The target is a putative phage metallopeptidase domain-containing protein from Nitrososphaerota, or possibly one domain of it: MDWGFAMARYVRDRSLEEYVKEIGSRAGLVYLDYTRIKCVRSYETRSRSVAARVHSGSRALWTGLGLRPCYVIEFVSEVFDRLSGEDKVEVILHELLHIPRSMGGGLIRHGSLDFRGEVEKLSRRLKGL

The starting binder is a nanobody of 121 residues: QVQLVESGGGLVQAGGSLRLSCAASGFTFSRRAMAWYRQAPGKEREWVAAISRRGDNTRYADSVKGRFTISRDNAKNTVYLQMNSLKPEDTAVYYCNVKIIDERSIVSDYWGQGTQVTVSA

Here is the predicted structure of the unmutated complex.
Amino acid sequence: MDWGFAMARYVRDRSLEEYVKEIGSRAGLVYLDYTRIKCVRSYETRSRSVAARVHSGSRALWTGLGLRPCYVIEFVSEVFDRLSGEDKVEVILHELLHIPRSMGGGLIRHGSLDFRGEVEKLSRRLKGL
Amino acid sequence: QVQLVESGGGLVQAGGSLRLSCAASGFTFSRRAMAWYRQAPGKEREWVAAISRRGDNTRYADSVKGRFTISRDNAKNTVYLQMNSLKPEDTAVYYCNVKIIDERSIVSDYWGQGTQVTVSA
């Protein structure tokens, strides 16, 4: 056990879930089941540069719990909260792009998709209004 | 490699004007918001102004609002700070800033070397 290690604290944020749903839907990510995408804010993490990450469980976990696979987007509060509104939207879209259309519990890897290019395309849809 | 190079600082009398420039390279300039910060001797670096990637939204710290104007030229990869009605309390090193978010959602801040602005009474 690390005597000097501070444990990260996680808090579910339902308002952020609504915002993620709004951004994703307006960008055209309407194939996602947003009832299966949850948001937590983390505090006191060791990373001072990561803004967000996507989590899911193993297939065995979901089968054992009798649940359809779900996804959790973790927002690192100390980094994410310092971002401009434009950059927050970019981060949200980036994390949603990790979630495959099947929502089967896997994640789309960085090497299999041009995330930067896709985020830019989706961001333009939000501004094209 | 990301590079930000500020210029246009100098010594100016109170009430005068200066225009700062920041030349940017090593990233896609038109896809990033840009900001100016400043640091007076013995004080923490403070935010001054920010501009959206297209230049259509600007924001200012209360202490400079109405006197400073941030702008950008995406064809020249340059952001500007027009400073009018300068006051001695505007004396500081002025820094250009960009935040770059990579594919892992890692946020990196980049800064220039800074340009000195000195406003005499």

Residues are numbered sequentially along each chain, with no antibody numbering scheme. Every structure and every judgment of binding here comes from computation, not measurement.

The site is largely helical and acidic. Binder R32 in CDR1 forms a salt bridge with target E90, and binder R53 in CDR2 pairs with both E86 and E90. CDR3 lies against target V79, L83 and V91, reaches H94 and H110, and makes backbone hydrogen bonds with the target loop at S49 and A51.

Each candidate is made from the best design so far, called the parent, and is compared with it.

## Candidate 1: R54N

Grafting R54N onto the starting design leaves its predicted grip on the target about the same. R54, in CDR2, sits near target K127, putting two positive charges close together. Asparagine removes that pairing and only grazes target L129. Relieving a repulsion can help, but this one apparently costs little, and the parent stays.

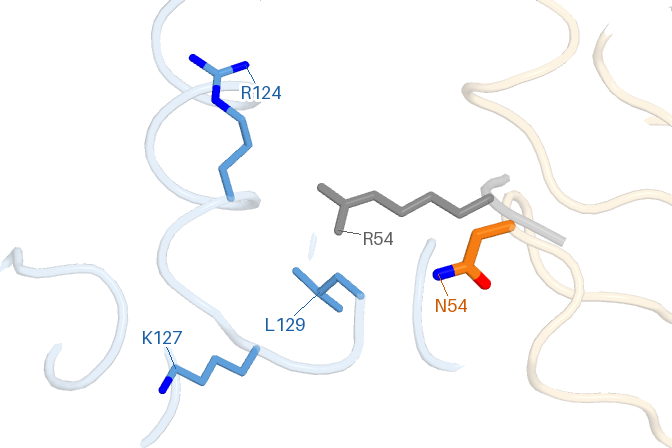
R54N beside target R124, K127 and L129, with the old side chain in gray, the new one in orange and target residues in blue. In every panel, a dashed line is a polar contact in that particular model; some don't hold up in repeat predictions, and the text doesn't count them.

## Candidate 2: S52T

Predicted affinity for the S52T variant stays about the same. S52, in CDR2, only brushes target E86, whereas threonine, with its extra methyl group, rests against it. The closer contact brings no clear benefit, and the edit is dropped.

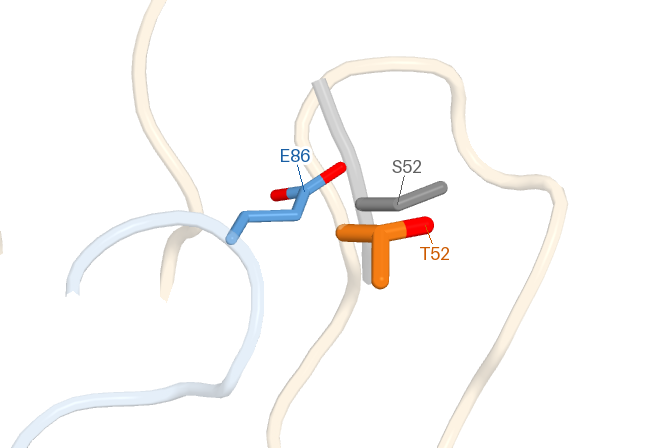
S52T beside target E86.

## Candidate 3: R54S

The computed verdict on R54S is essentially unchanged binding. Serine removes the positive charge near target K127 and makes no lasting contact of its own. Elsewhere, binder R31 gains a salt bridge with target E120. Even together, these changes do not displace the parent.

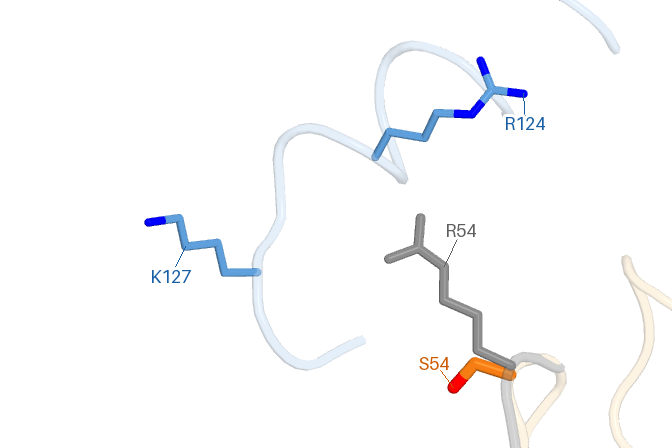
R54S with target R124 and K127.

## Candidate 4: R104S

Putting R104S into the parent makes little difference to its modelled grip. R104, in CDR3, lies against target H110, while serine has only glancing contacts with target V50, A52, H94 and H110. The salt bridge from binder R31 to target E120 appears again. The long side chain at 104 seems dispensable, but without a gain the edit is not kept.

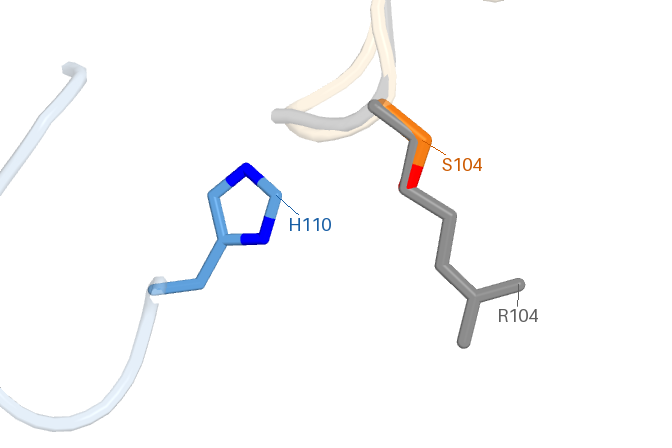
R104S beside target H110.

## Candidate 5: A33V

Predicted affinity for the A33V variant goes up. A33, in CDR1, scarcely reaches target E86, but valine packs against both S84 and E86, where a target loop meets a helix. Its two extra methyl groups probably fill a small gap.

Binder R31 also gains its salt bridge with target E120. That bridge brings no improvement in candidates 3 and 4, so packing is the likelier explanation. The A33V design becomes the parent.

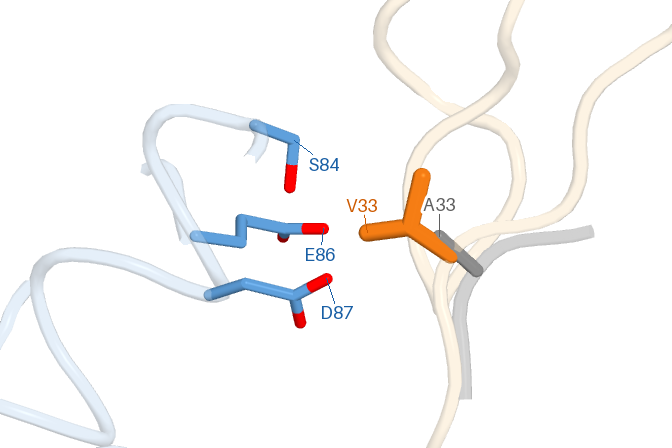
A33V with target S84, E86 and D87.

## Candidate 6: E103N

For E103N, the predicted verdict is much the same binding. E103, in CDR3, uses its backbone to hydrogen bond with target H94 and H110, and also leans on H110. Asparagine keeps the H94 bond and the packing, although the H110 bond is lost. The negative charge appears unnecessary here. The parent retains E103.

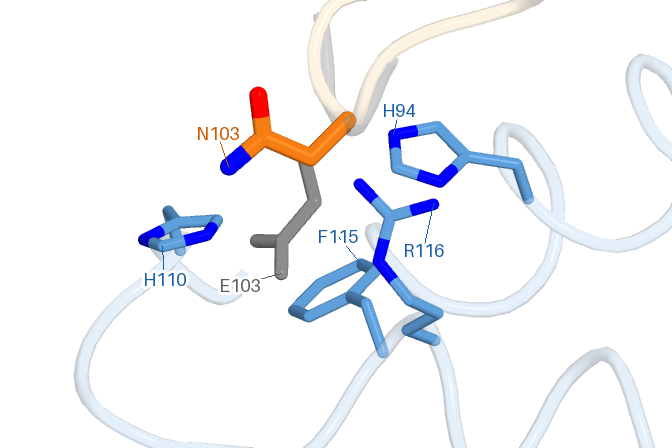
E103N among target H94, H110, F115 and R116.

## Candidate 7: I101L

Grafting I101L onto the parent loosens its predicted grip. I101, in CDR3, sits against target D87 and V91. Leucine keeps V91 but trades D87 for E90, about one turn along the helix. The two side chains are equal in size and similarly hydrophobic, so the loss probably reflects shape: isoleucine branches nearer the backbone and may fit this surface better. I101 stays.

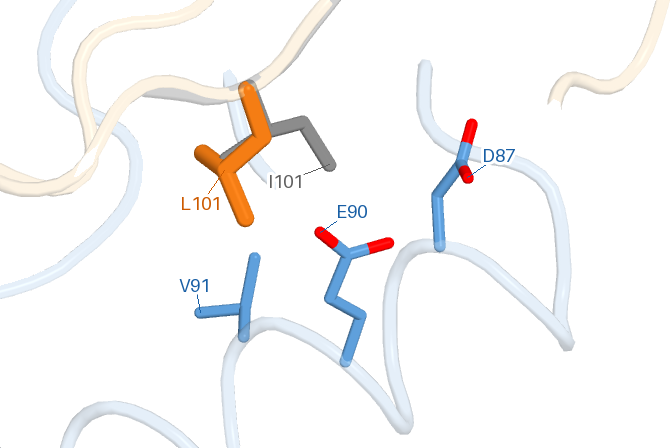
I101L with target D87, E90 and V91.

## Candidate 8: R53S and I106N

Predicted affinity for the variant with R53S and I106N goes up. In the parent, binder R53 packs and hydrogen bonds with target E86 and forms salt bridges with D87 and E90. Serine gives up the bridges, keeps the backbone bond to E86, and hydrogen bonds through its hydroxyl to target E86 and K127.

In CDR3, N106 preserves isoleucine's packing against target S49 and adds a hydrogen bond to it. Binder E103 stops resting on target H110. Well-placed neutral groups may outweigh exposed salt bridges, which compete with water, but neither edit can be credited alone. Both are carried forward.

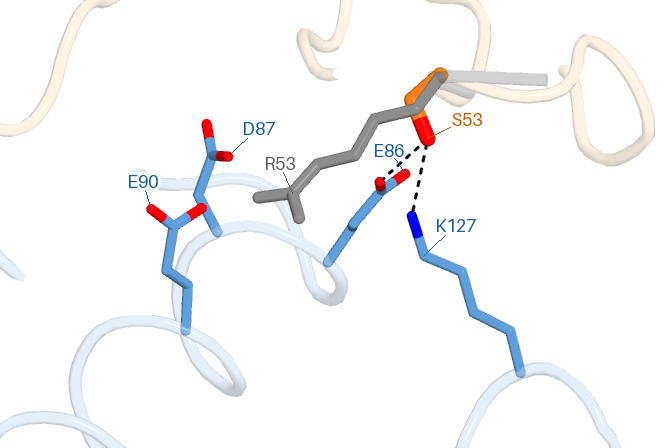
R53S with target E86, D87, E90 and K127.

## Candidate 9: S52Q and S53N

The computed verdict on S52Q with S53N is greatly reduced binding. Q52 exchanges a faint contact with target E86 for a hydrogen bond to the backbone of target L83. N53 loses serine's bonds to target E86 and K127 and lies against S84 instead.

The whole binder shifts. Its R32 loses the salt bridge with target E90, and its R31 leaves target E120 for S84, D87 and E90. Two larger side chains may not fit where CDR2 meets the helix, though their separate effects are unknown. Both serines stay.

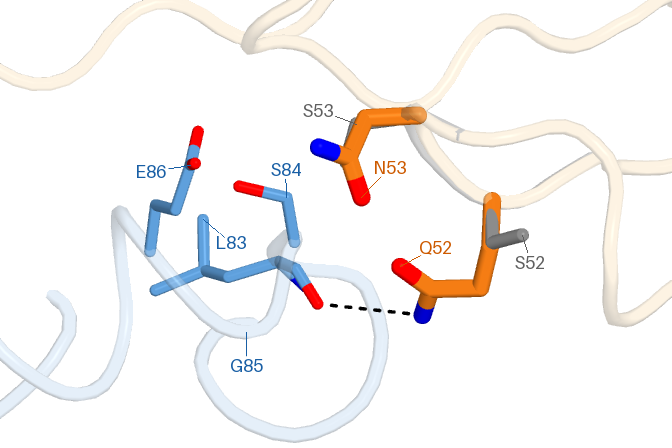
S52Q and S53N with target L83, S84, G85 and E86, the old binder overlaid on the new pose.

## Candidate 10: E103N

Adding E103N to the current parent leaves its expected grip about where it was. Glutamate and asparagine both make backbone hydrogen bonds to target H94 and H110. Such bonds can survive a substitution as long as the loop holds its shape, which plausibly explains the tolerance. The edit is not adopted.

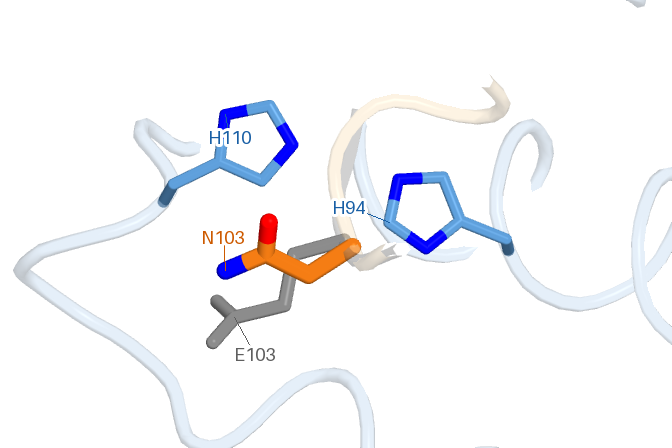
E103N beside target H94 and H110.

## Candidate 11: S105L

Predicted affinity for the S105L variant rises sharply. S105, in CDR3, makes a backbone-to-backbone hydrogen bond with target A51 and a side-chain bond to target E95. Leucine keeps the first, sacrifices the second, and nestles among target A52, V91, H94 and E95, between a strand and a helix.

Even polar residues offer surfaces for packing, such as a histidine's ring face or a glutamate's methylene groups. Burying leucine among them probably outweighs the lost hydrogen bond. The gain comes although binder R31 no longer packs against target E120, nor binder I101 against target V91. S105L joins the parent.

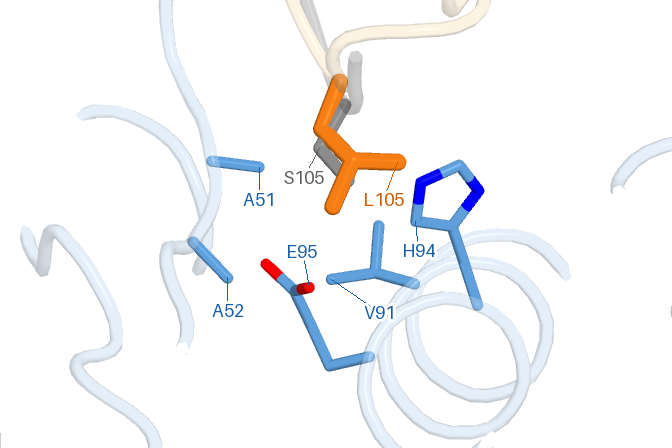
S105L among target A51, A52, V91, H94 and E95.

## Candidate 12: R31E and D109E

The modelled verdict on R31E with D109E is roughly unchanged binding. Reversing the charge at binder position 31 replaces a salt bridge to target E120 with one to target R116, but leaves the new glutamate near the negative E120. In CDR3, E109 keeps the bridge that aspartate makes with target R82. Gains and costs may cancel, or these charges may matter little. Neither edit is kept.

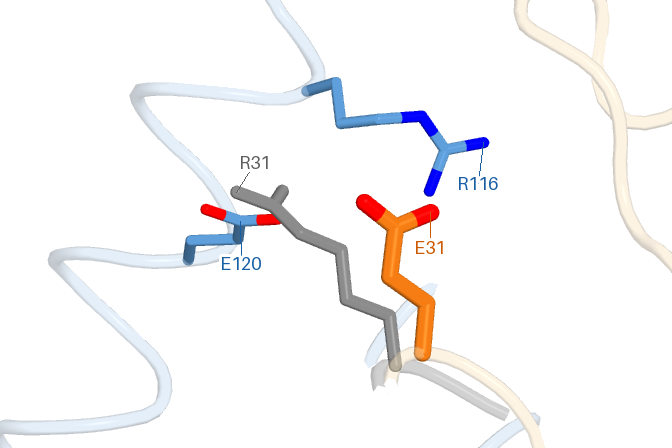
R31E with target R116 and E120.

## Candidate 13: S52N and N106T

Grafting S52N and N106T onto the parent weakens its predicted grip. Binder position 52 only skims target E86 with either side chain. T106 still lies against target S49 but loses asparagine's hydrogen bond to it, while binder I101 picks up contact with target L83. The missing bond is a plausible cause, though a cost from S52N cannot be excluded. The parent stands.

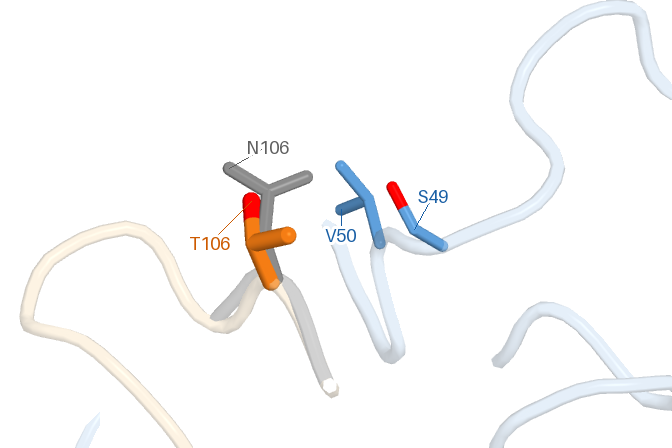
N106T beside target S49 and V50.

## Candidate 14: E103N

Predicted affinity for E103N, now alongside L105, stays about the same. The backbone bonds to target H94 and H110 persist. Similar outcomes in three different parents suggest that glutamate and asparagine serve about equally well here. E103 remains.

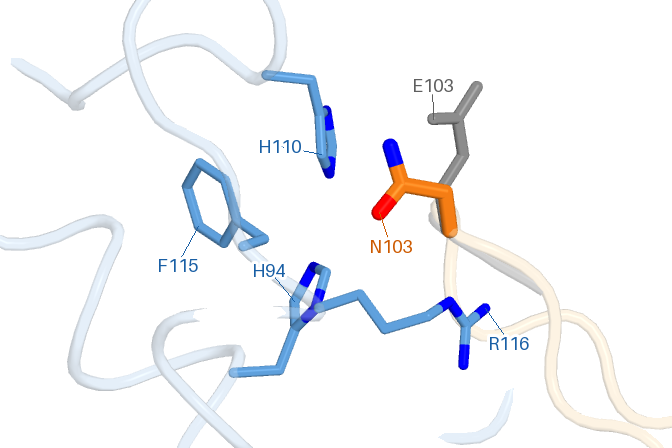
E103N with target H94, H110, F115 and R116.

## Candidate 15: S53A

The computed verdict on S53A is reduced binding. Alanine keeps the backbone hydrogen bond to target E86 but lacks the hydroxyl with which serine makes a further bond to that residue. Because the edit removes only this group, it suggests that serine contributes through hydrogen bonding and that small size is not enough. S53 is retained.

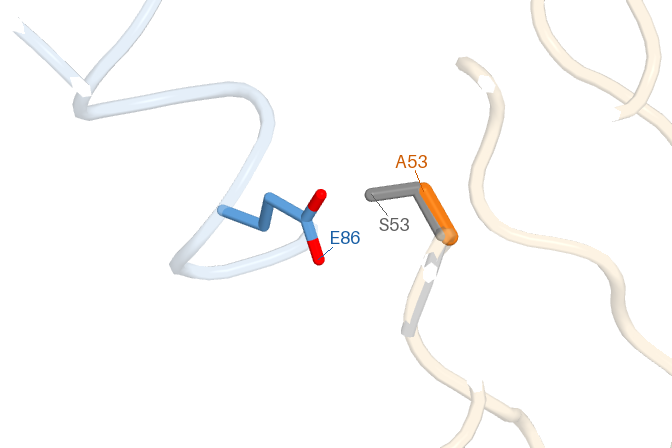
S53A beside target E86.

## Candidate 16: R54A

Introducing R54A leaves the parent's modelled grip much as it was. In this parent, R54 only brushes target K127, and alanine has no stable contact with the target. As with asparagine and serine earlier, the side chain here seems to matter little. The edit is set aside.

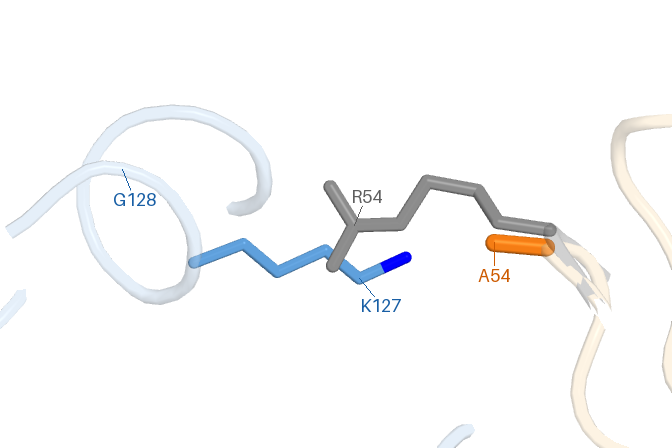
R54A with target K127 and G128.

## Candidate 17: S53Y and E103D

Predicted affinity for the variant with S53Y and E103D goes down. Tyrosine keeps the backbone bond to target E86, but replaces serine's side-chain bond with packing against E86 and a hydrogen bond to target D87. D103 keeps the backbone bond to target H110, loses the one to H94, and gains a salt bridge with target R116.

Binder D56 also ends up near target E86, bringing two acids together. That repulsion or either lost bond could outweigh the new contacts, and the two edits cannot be separated. Neither is carried forward.

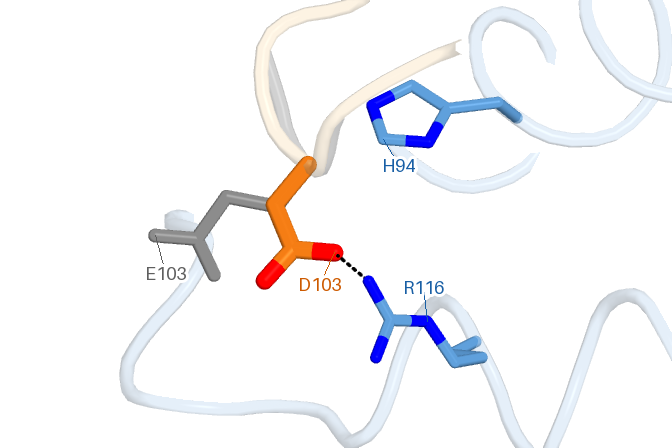
E103D with target H94 and R116.

## The resulting design

The best design overall is candidate 11, which carries A33V, R53S, S105L and I106N. It is predicted to bind far better than the start, and its interface is modelled with confidence.

Its sequence is: QVQLVESGGGLVQAGGSLRLSCAASGFTFSRRVMAWYRQAPGKEREWVAAISSRGDNTRYADSVKGRFTISRDNAKNTVYLQMNSLKPEDTAVYYCNVKIIDERLNVSDYWGQGTQVTVSA

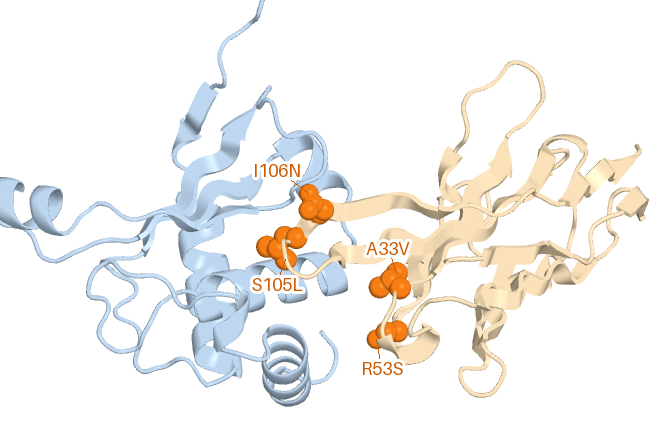
The whole final complex, with the target in pale blue, the binder in pale orange and side chains that differ from the start as orange spheres.

## What this target wants

The predictions favor a CDR3 that combines backbone hydrogen bonds with fitted hydrophobic side chains. Binder positions 105 and 107 pair with the backbone of target A51 and S49, and the backbone at 103 bonds to target H94 and H110. The strongest single preference is for leucine over serine at 105, against target A52, V91, H94 and E95. Isoleucine is preferred to leucine at 101. Asparagine appears to suit 106, although it is only tested in paired edits. Binder V107 covers target V79 and L83, but is never varied.

Around target E86, the predictions favor compact side chains: valine at binder position 33 for packing, serine or threonine at 52, and serine at 53 for its hydroxyl. They argue against removing that hydroxyl or enlarging 52 and 53 together.

Binder R31, R32 and D109 form salt bridges with target E120, E90 and R82, respectively, yet a new salt bridge is no guarantee of better predicted binding. The charge changes tried at binder positions 31, 54, 103 and 104 bring no gain. Acidic as this site is, the predictions favor close fit and well-placed hydrogen bonds over adjustments of charge.